Interviewer: This site on a bacterial secondary thiamine-phosphate synthase enzyme mixes greasy side chains with charged ones across strands and a helix. How does a nanobody suit both kinds of chemistry?

The target sequence is: MNVFDAVMRTSTITLKVRSQTSPEFIDITDKIEECIESSGVLNGIVVVFSRHTTAAIVIQENEPLLLDDFTNLLNNIASSDANYGHNDFDVRTVHMHENECPNGHSHCQHLTLGSSESIPVIDGKMPLGKWQRVFMVELDGEKAQQVGYREVVVQLLGQA

The starting nanobody is: EVQLVESGGGVVQPGGSLRLSCAASGFPFSIFDMYWYRQAAGIERELIASISSRGSTYYVDSVKGRFTISRDNSENTMYLQMNSLRAEDTGLYYCASALIVDLDVRNPPPDYWGQGTLVTVSS

Structure prediction before any mutation:
């Protein structure tokens, strides 16, 4: 079958991702690979998208000391101890919720990381390098304990 | 449309055995974690067993050693073999499924539920 004759399809699956703390780097690579395999898509693209402004998607190496370095970097960029206008509950009126937690740092860290990754699918697989893993990064520890999980959309578009 | 359809419930004497089945359709069964829940009269639904997409199993203490969960991905079906049944095992048994990333899946909020099959253990 050549590319011009192949049937295009989409497949959308939402993962629930449980976290324990923040920052926490949760390797979701294997589950994304299962989603690709079950979709039947051979050549196309997978989009991995966090539905949350305090949980990010990144591709990096899963090495424990490096993950600690990433935690230190995130704290340097947007410390949880810093002052954020988003945390000023006496002033803020927009999108106020019942049990607001001070998470301005989580949003600022998220801004530097991003919500999604787009990865090629070639012959039914992501062409990840030897050390590349796909993470969801939990940035809001109180949210993680409260809700129990985050939602990550895995969407494929391609040829079967 | 997603469906989870339980079968195999019935009336059995104490010490007896039953095998429950859950036929699944409308979602990619092989990548979902699967669960059996039980609801006795007047009690909230409780998780009793789970099996991950990769086959790892978990049981609550009250059924461990007596119940065996299994799955057949080629038939999109999950099973619960219940041996040495006791009166306290009486209840409505629900099949459930979730797509979750977790090393220790003990009580996730399921994505889908079946309608339940009744198991009655009485002399």
């Amino acid at each position: 079958m050549n590319v011009f004759d192949a049937v295009m399809r989409t497949s959308t699956i939402t993962l629930k991702v449980r976290s324990q703390t923040s920052p926490e780097f949760i390797d979701i690579t294997d589950k994304i690979e299962e989603c690709i395999e079950s979709s039947g898509v051979l050549n196309g693209i997978v989009v991995v998208f966090s539905r949350h402004t305090t949980a990010a998607i990144v591709i990096q190496e899963n090495e424990p000391l490096l993950l600690d370095d990433f935690t230190n970097l995130l704290n340097n960029i947007a410390s949880s101890d810093a002052n954020y206008g988003h945390n000023d509950f006496d002033v803020r009126t927009v999108h106020m919720h019942e049990n607001e937690c001070p998470n301005g740092h989580s949003h600022c860290q998220h801004l530097t990381l991003g919500s999604s990754e787009s990865i090629p699918v070639i012959d039914g697989k992501m062409p990840l390098g030897k050390w590349q893993r796909v993470f969801m990064v939990e940035l809001d520890g109180e949210k993680a304990q409260q809700v129990g999980y985050r939602e990550v959309v895995v969407q494929l578009l391609g040829q079967a | 449309e997603v469906q989870l359809v339980e079968s195999g419930g019935g009336v059995v004497q104490p010490g007896g055995s039953l095998r429950l089945s859950c036929a699944a359709s409308g979602f990619p069964f092989s990548i979902f974690d699967m669960y059996w829940y039980r609801q006795a009269a007047g009690i909230e639904r409780e998780l009793i067993a789970s099996i991950s997409s990769r086959g790892s199993t978990y049981y609550v203490d009250s059924v461990k050693g007596r119940f065996t969960i299994s799955r057949d991905n080629s038939e999109n079906t999950m099973y619960l073999q219940m041996n040495s049944l006791r009166a306290e095992d009486t209840g409505l048994y629900y099949c459930a499924s979730a797509l979750i990333v977790d090393l220790d899946v003990r009580n996730p909020p399921p994505d889908y539920w079946g309608q339940g099959t009744l198991v009655t253990v009485s002399s």

Designer: We can compare each mutant with the working design, the best so far. All structures and effects here come from a structural model, so they are plausible predictions without experimental confirmation. Numbering is sequential along each chain, not an antibody scheme.

Interviewer: Take I100Q+L103F+P110I in CDR3. I100 rests against target K16, P110 grazes it, and L103 has no steady partner.

Designer: The modelled interaction gets much stronger, and this becomes the working design. F103 lies against target K16, V17, R18 and Y149, while Q100 and I110 hardly engage and D102 loses its salt bridge to target R18. The ring's packing may explain the gain, but the substitutions come together, so none can take sole credit.

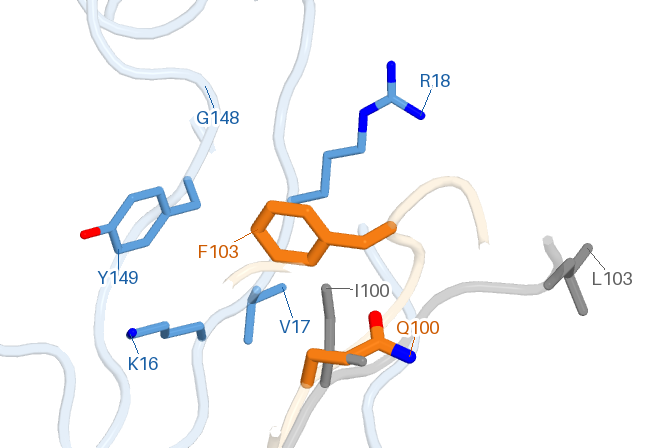
L103F and I100Q near target K16, R18 and Y149, with the old binder overlaid on the new pose, old side chains gray, new ones orange and target residues blue. These views use one predicted model apiece and draw its polar contacts as dashes; only those that persist from model to model count as bonds in the text.

Interviewer: What about I31H in CDR1? Binder I31 touches the target helix at E34, C35 and S38, and its backbone hydrogen-bonds to target K31.

Designer: It ranks far lower. The nanobody cannot be placed reliably, perhaps because a polar ring suits this spot poorly compared with a branched hydrocarbon.

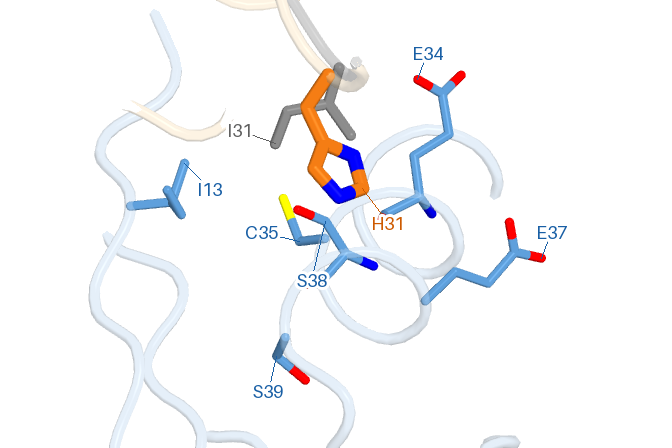
I31H overlaid on the earlier pose, near target I13, E34, C35 and S38.

Interviewer: And S30I+D102R+F103M? S30 brushes target S38, D102 brushes target R18 and I26, and F103 covers the patch around target V17.

Designer: The predicted effect is negative. R102 gains a salt bridge to target E24 and a hydrogen bond to the target R18 backbone, but neither I30 nor M103 holds a contact. Losing the ring may outweigh the polar gains.

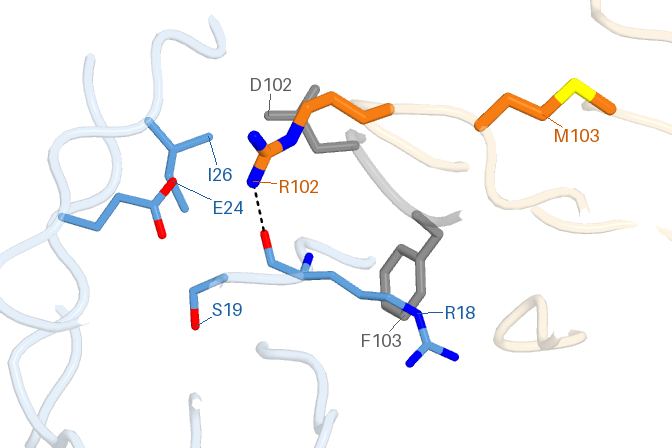
F103M and D102R near target R18, E24 and I26, with the old binder overlaid on the new pose.

Interviewer: V101 pairs its backbone with target K16 and R18, and nestles against target V17, I28 and K31. What does V101E do?

Designer: It is predicted to be severely damaging. No reliable pose emerges, probably because glutamate brings extra length and a charge into a snug, largely nonpolar space.

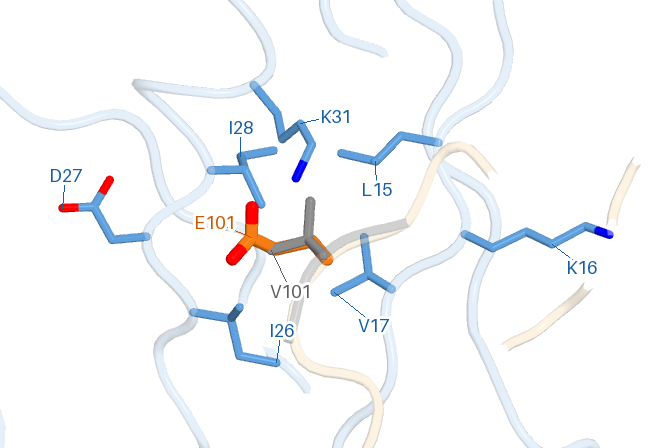
V101E among target V17, I26, I28 and K31.

Interviewer: Consider Q100P+D102N+D111N. Q100 and D102 only skim the target, while D111 forms a salt bridge with target K16.

Designer: This mutant ranks far lower. N102 hydrogen-bonds to the target R18 backbone, but the salt bridge disappears, as does binder L99's backbone pairing with K16. The lost charge could be responsible, or proline could distort the neighbouring backbone.

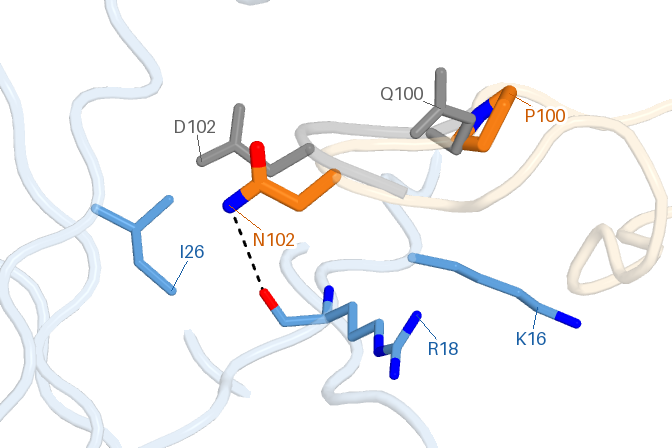
D102N and Q100P beside target K16, R18 and I26.

Interviewer: F103Y adds a hydroxyl to the ring lying on target K16, V17, R18 and Y149. What follows?

Designer: The modelled interaction gets much weaker. Y103 keeps only a glancing contact with R18. A hydroxyl is costly to bury without a partner, which may keep the ring from settling.

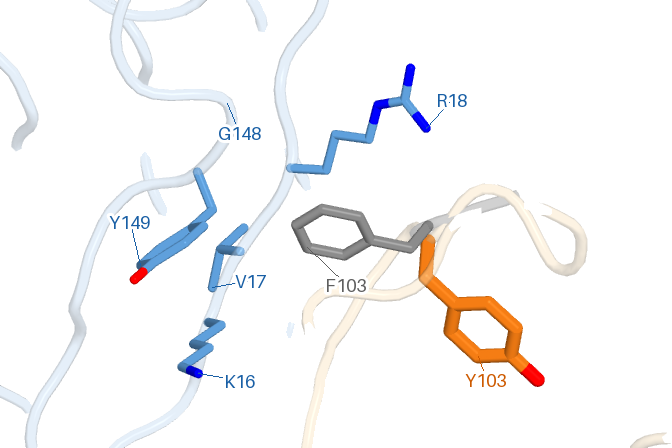
F103Y beside target K16, V17, R18 and Y149.

Interviewer: In CDR2, R54 leans on target E34 and forms a salt bridge with it. How does R54G fare?

Designer: It is predicted to be tolerated, with little change, and the working design keeps R54. Glycine has no lasting contact, and binder S53 loses its hydrogen bond to E34. These polar links seem to add little, perhaps because water competes for them.

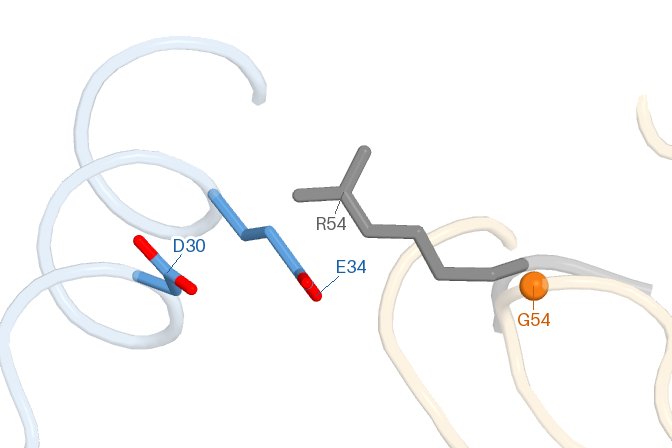
R54G near target D30 and E34.

Interviewer: What of P109T? P109 sits against target K16 and hydrogen-bonds to it through the backbone.

Designer: The predicted effect is positive, so T109 is carried forward. It keeps both contacts, while binder L99's bond to K16 rearranges and binder D102 now lies near target E24. The contacts don't clearly explain the gain.

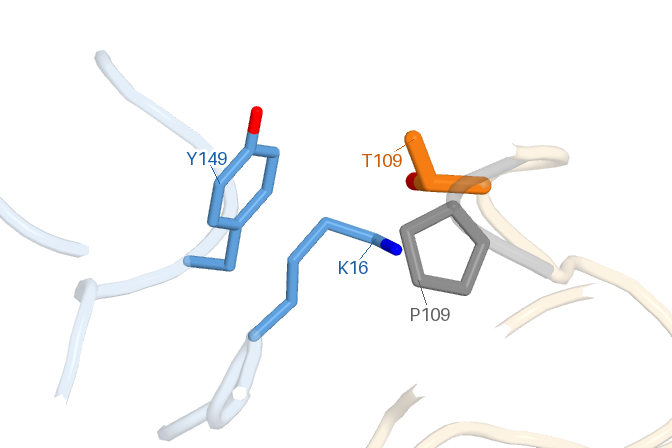
P109T beside target K16 and Y149.

Interviewer: R54 now forms salt bridges with target D30 and E34. What happens with R54S?

Designer: The ranking is essentially unchanged, and R54 stays. Serine finds no steady partner, again suggesting that these salt bridges are dispensable.

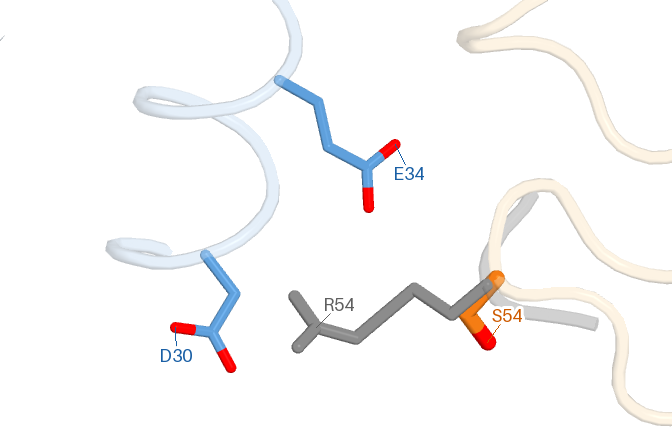
R54S near target D30 and E34.

Interviewer: And S30H, where the binder's serine lightly touches target E34 and S38?

Designer: That ranks lower. H30 packs against S38, but binder I31 loses touch with target I13. The new contact may come at the expense of its neighbour's fit.

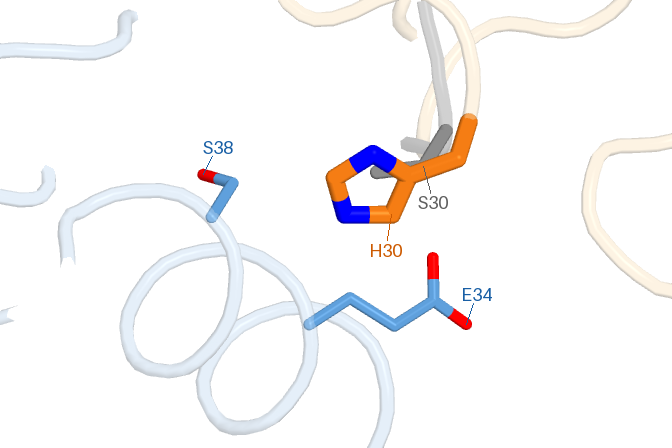
S30H beside target E34 and S38.

Interviewer: How about I31W+L99W+F103Y? I31 meets target I13, E34 and C35, L99 meets target I13 and L15, and F103 occupies its patch by target Y149.

Designer: The predicted effect is strongly negative. No dependable pose remains. The tryptophans may overcrowd the interface, but F103Y is already damaging alone, so their share is unclear.

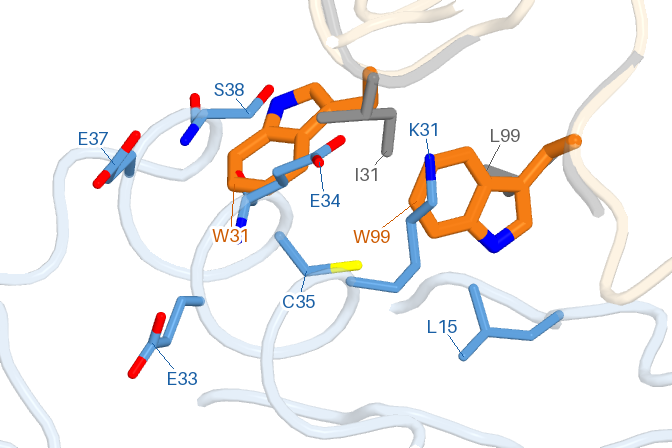
I31W and L99W overlaid on the earlier pose, near target L15, K31, E34 and C35.

Interviewer: V101W changes the valine that pairs with the target strand and touches target V17 and K31. What is the result?

Designer: A far weaker modelled interaction. As with glutamate, the nanobody has no convincing placement, which suggests that there is room here only for a small side chain.

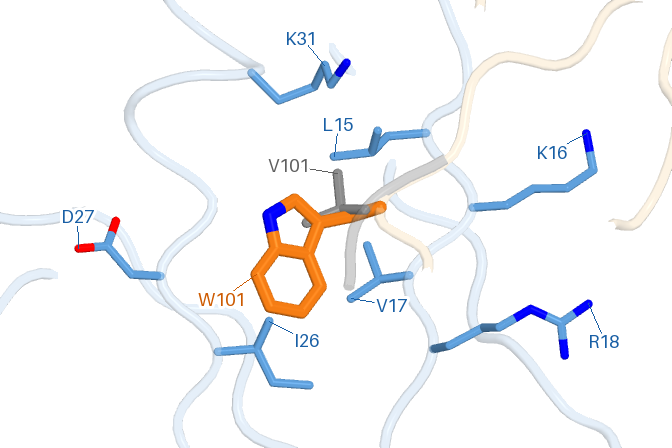
V101W among target L15, V17, I26 and K31.

Interviewer: What about D102N alone? D102 rests on target I26, close to target E24.

Designer: It is predicted to be advantageous and joins the working design. N102 keeps the I26 contact and hydrogen-bonds to E24 and the target R18 backbone. The amide probably replaces repulsion between acids with a hydrogen bond donor, a benefit that its companions in the earlier mutant may have masked.

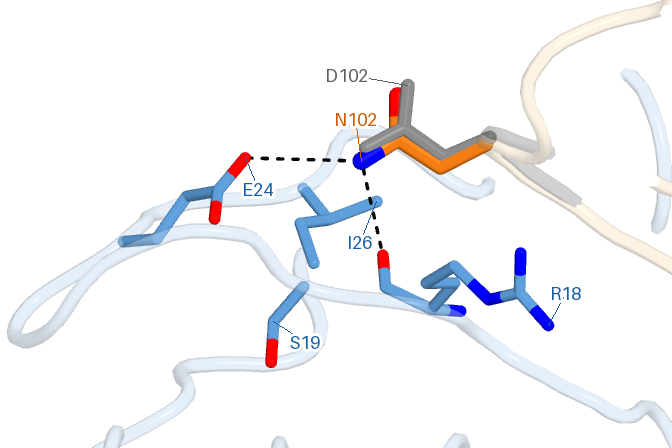
D102N beside target R18, E24 and I26.

Interviewer: Q100 makes only fleeting contact with target K16 and K31. How does Q100Y compare?

Designer: It ranks lower. Y100 packs against target K16 and R18, but binder L99 and V101 lose backbone hydrogen bonds to those residues, respectively. Accommodating the ring seems to disturb the strand pairing.

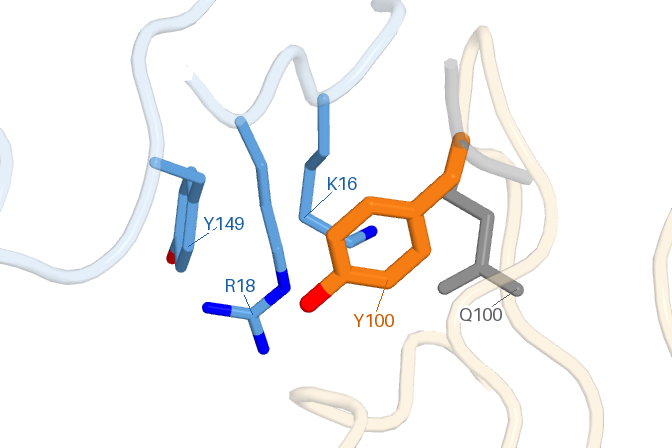
Q100Y near target K16, R18 and Y149.

Interviewer: And D111Y, at the aspartate that forms a salt bridge with target K16?

Designer: The substitution is predicted to be highly damaging. Y111 lies against K16 and hydrogen-bonds to the backbone of target T14 and K16, but the salt bridge is gone, and binder I31 loses contacts with target I13 and K31. Neutral contacts apparently cannot replace the charge, consistent with the mutant containing D111N.

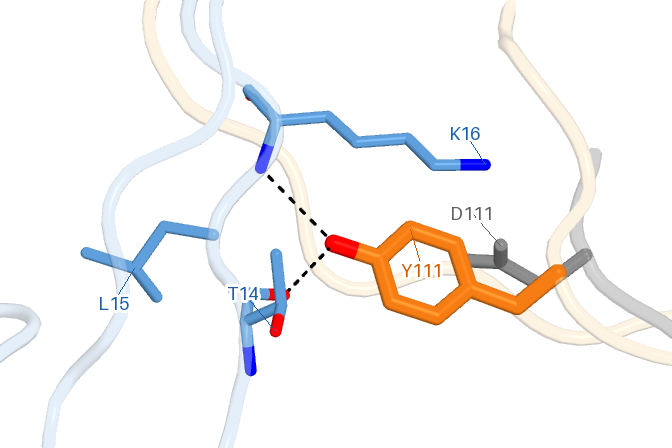
D111Y beside target T14, L15 and K16.

Interviewer: What does I31M do? The isoleucine touches target I13, E34 and C35, with a backbone hydrogen bond to target K31.

Designer: The modelled interaction gets weaker. M31 keeps all those contacts, though binder S53 loses its bond to E34, so the contacts explain little. Isoleucine's branched, less flexible shape may simply fit better.

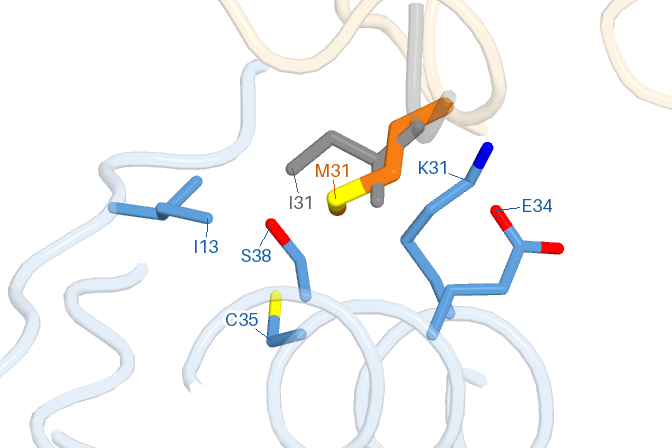
I31M among target I13, K31, E34 and C35.

Interviewer: Which design ranks highest overall?

Designer: The one carrying I100Q+D102N+L103F+P109T+P110I. It ranks far higher than the start, and its interface is predicted with confidence.

Its sequence is: EVQLVESGGGVVQPGGSLRLSCAASGFPFSIFDMYWYRQAAGIERELIASISSRGSTYYVDSVKGRFTISRDNSENTMYLQMNSLRAEDTGLYYCASALQVNFDVRNPTIDYWGQGTLVTVSS

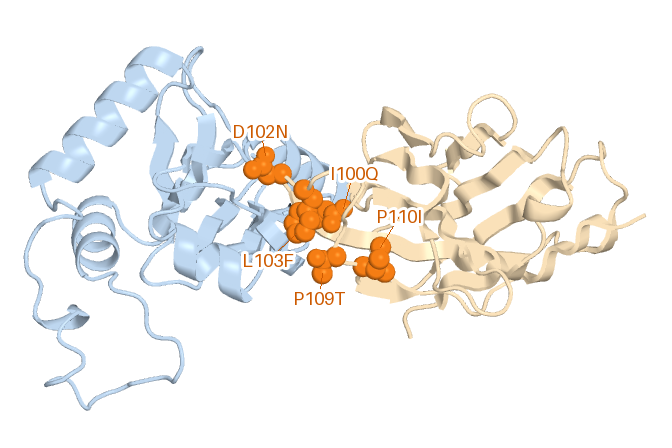
The final complex, with the target pale blue, the binder pale orange and side chains that differ from the start as orange spheres.

Interviewer: So what does this target want from a binder?

Designer: The predictions favor a CDR3 backbone paired with the target strand at K16 and R18, supported by closely fitting nonpolar side chains. On the binder, that means a small valine at 101, phenylalanine at 103, leucine at 99 and a branched isoleucine at 31 against the helix. They also favor an acid at 111 facing target K16, a neutral amide at 102 beside target E24, and threonine over proline at 109. Binder position 54 is forgiving.

They disfavor bulk or negative charge at 101, a hydroxyl on the ring at 103, and losing the charge at 111. Rings at binder positions 30 and 100 also rank lower, apparently because their new contacts displace existing ones.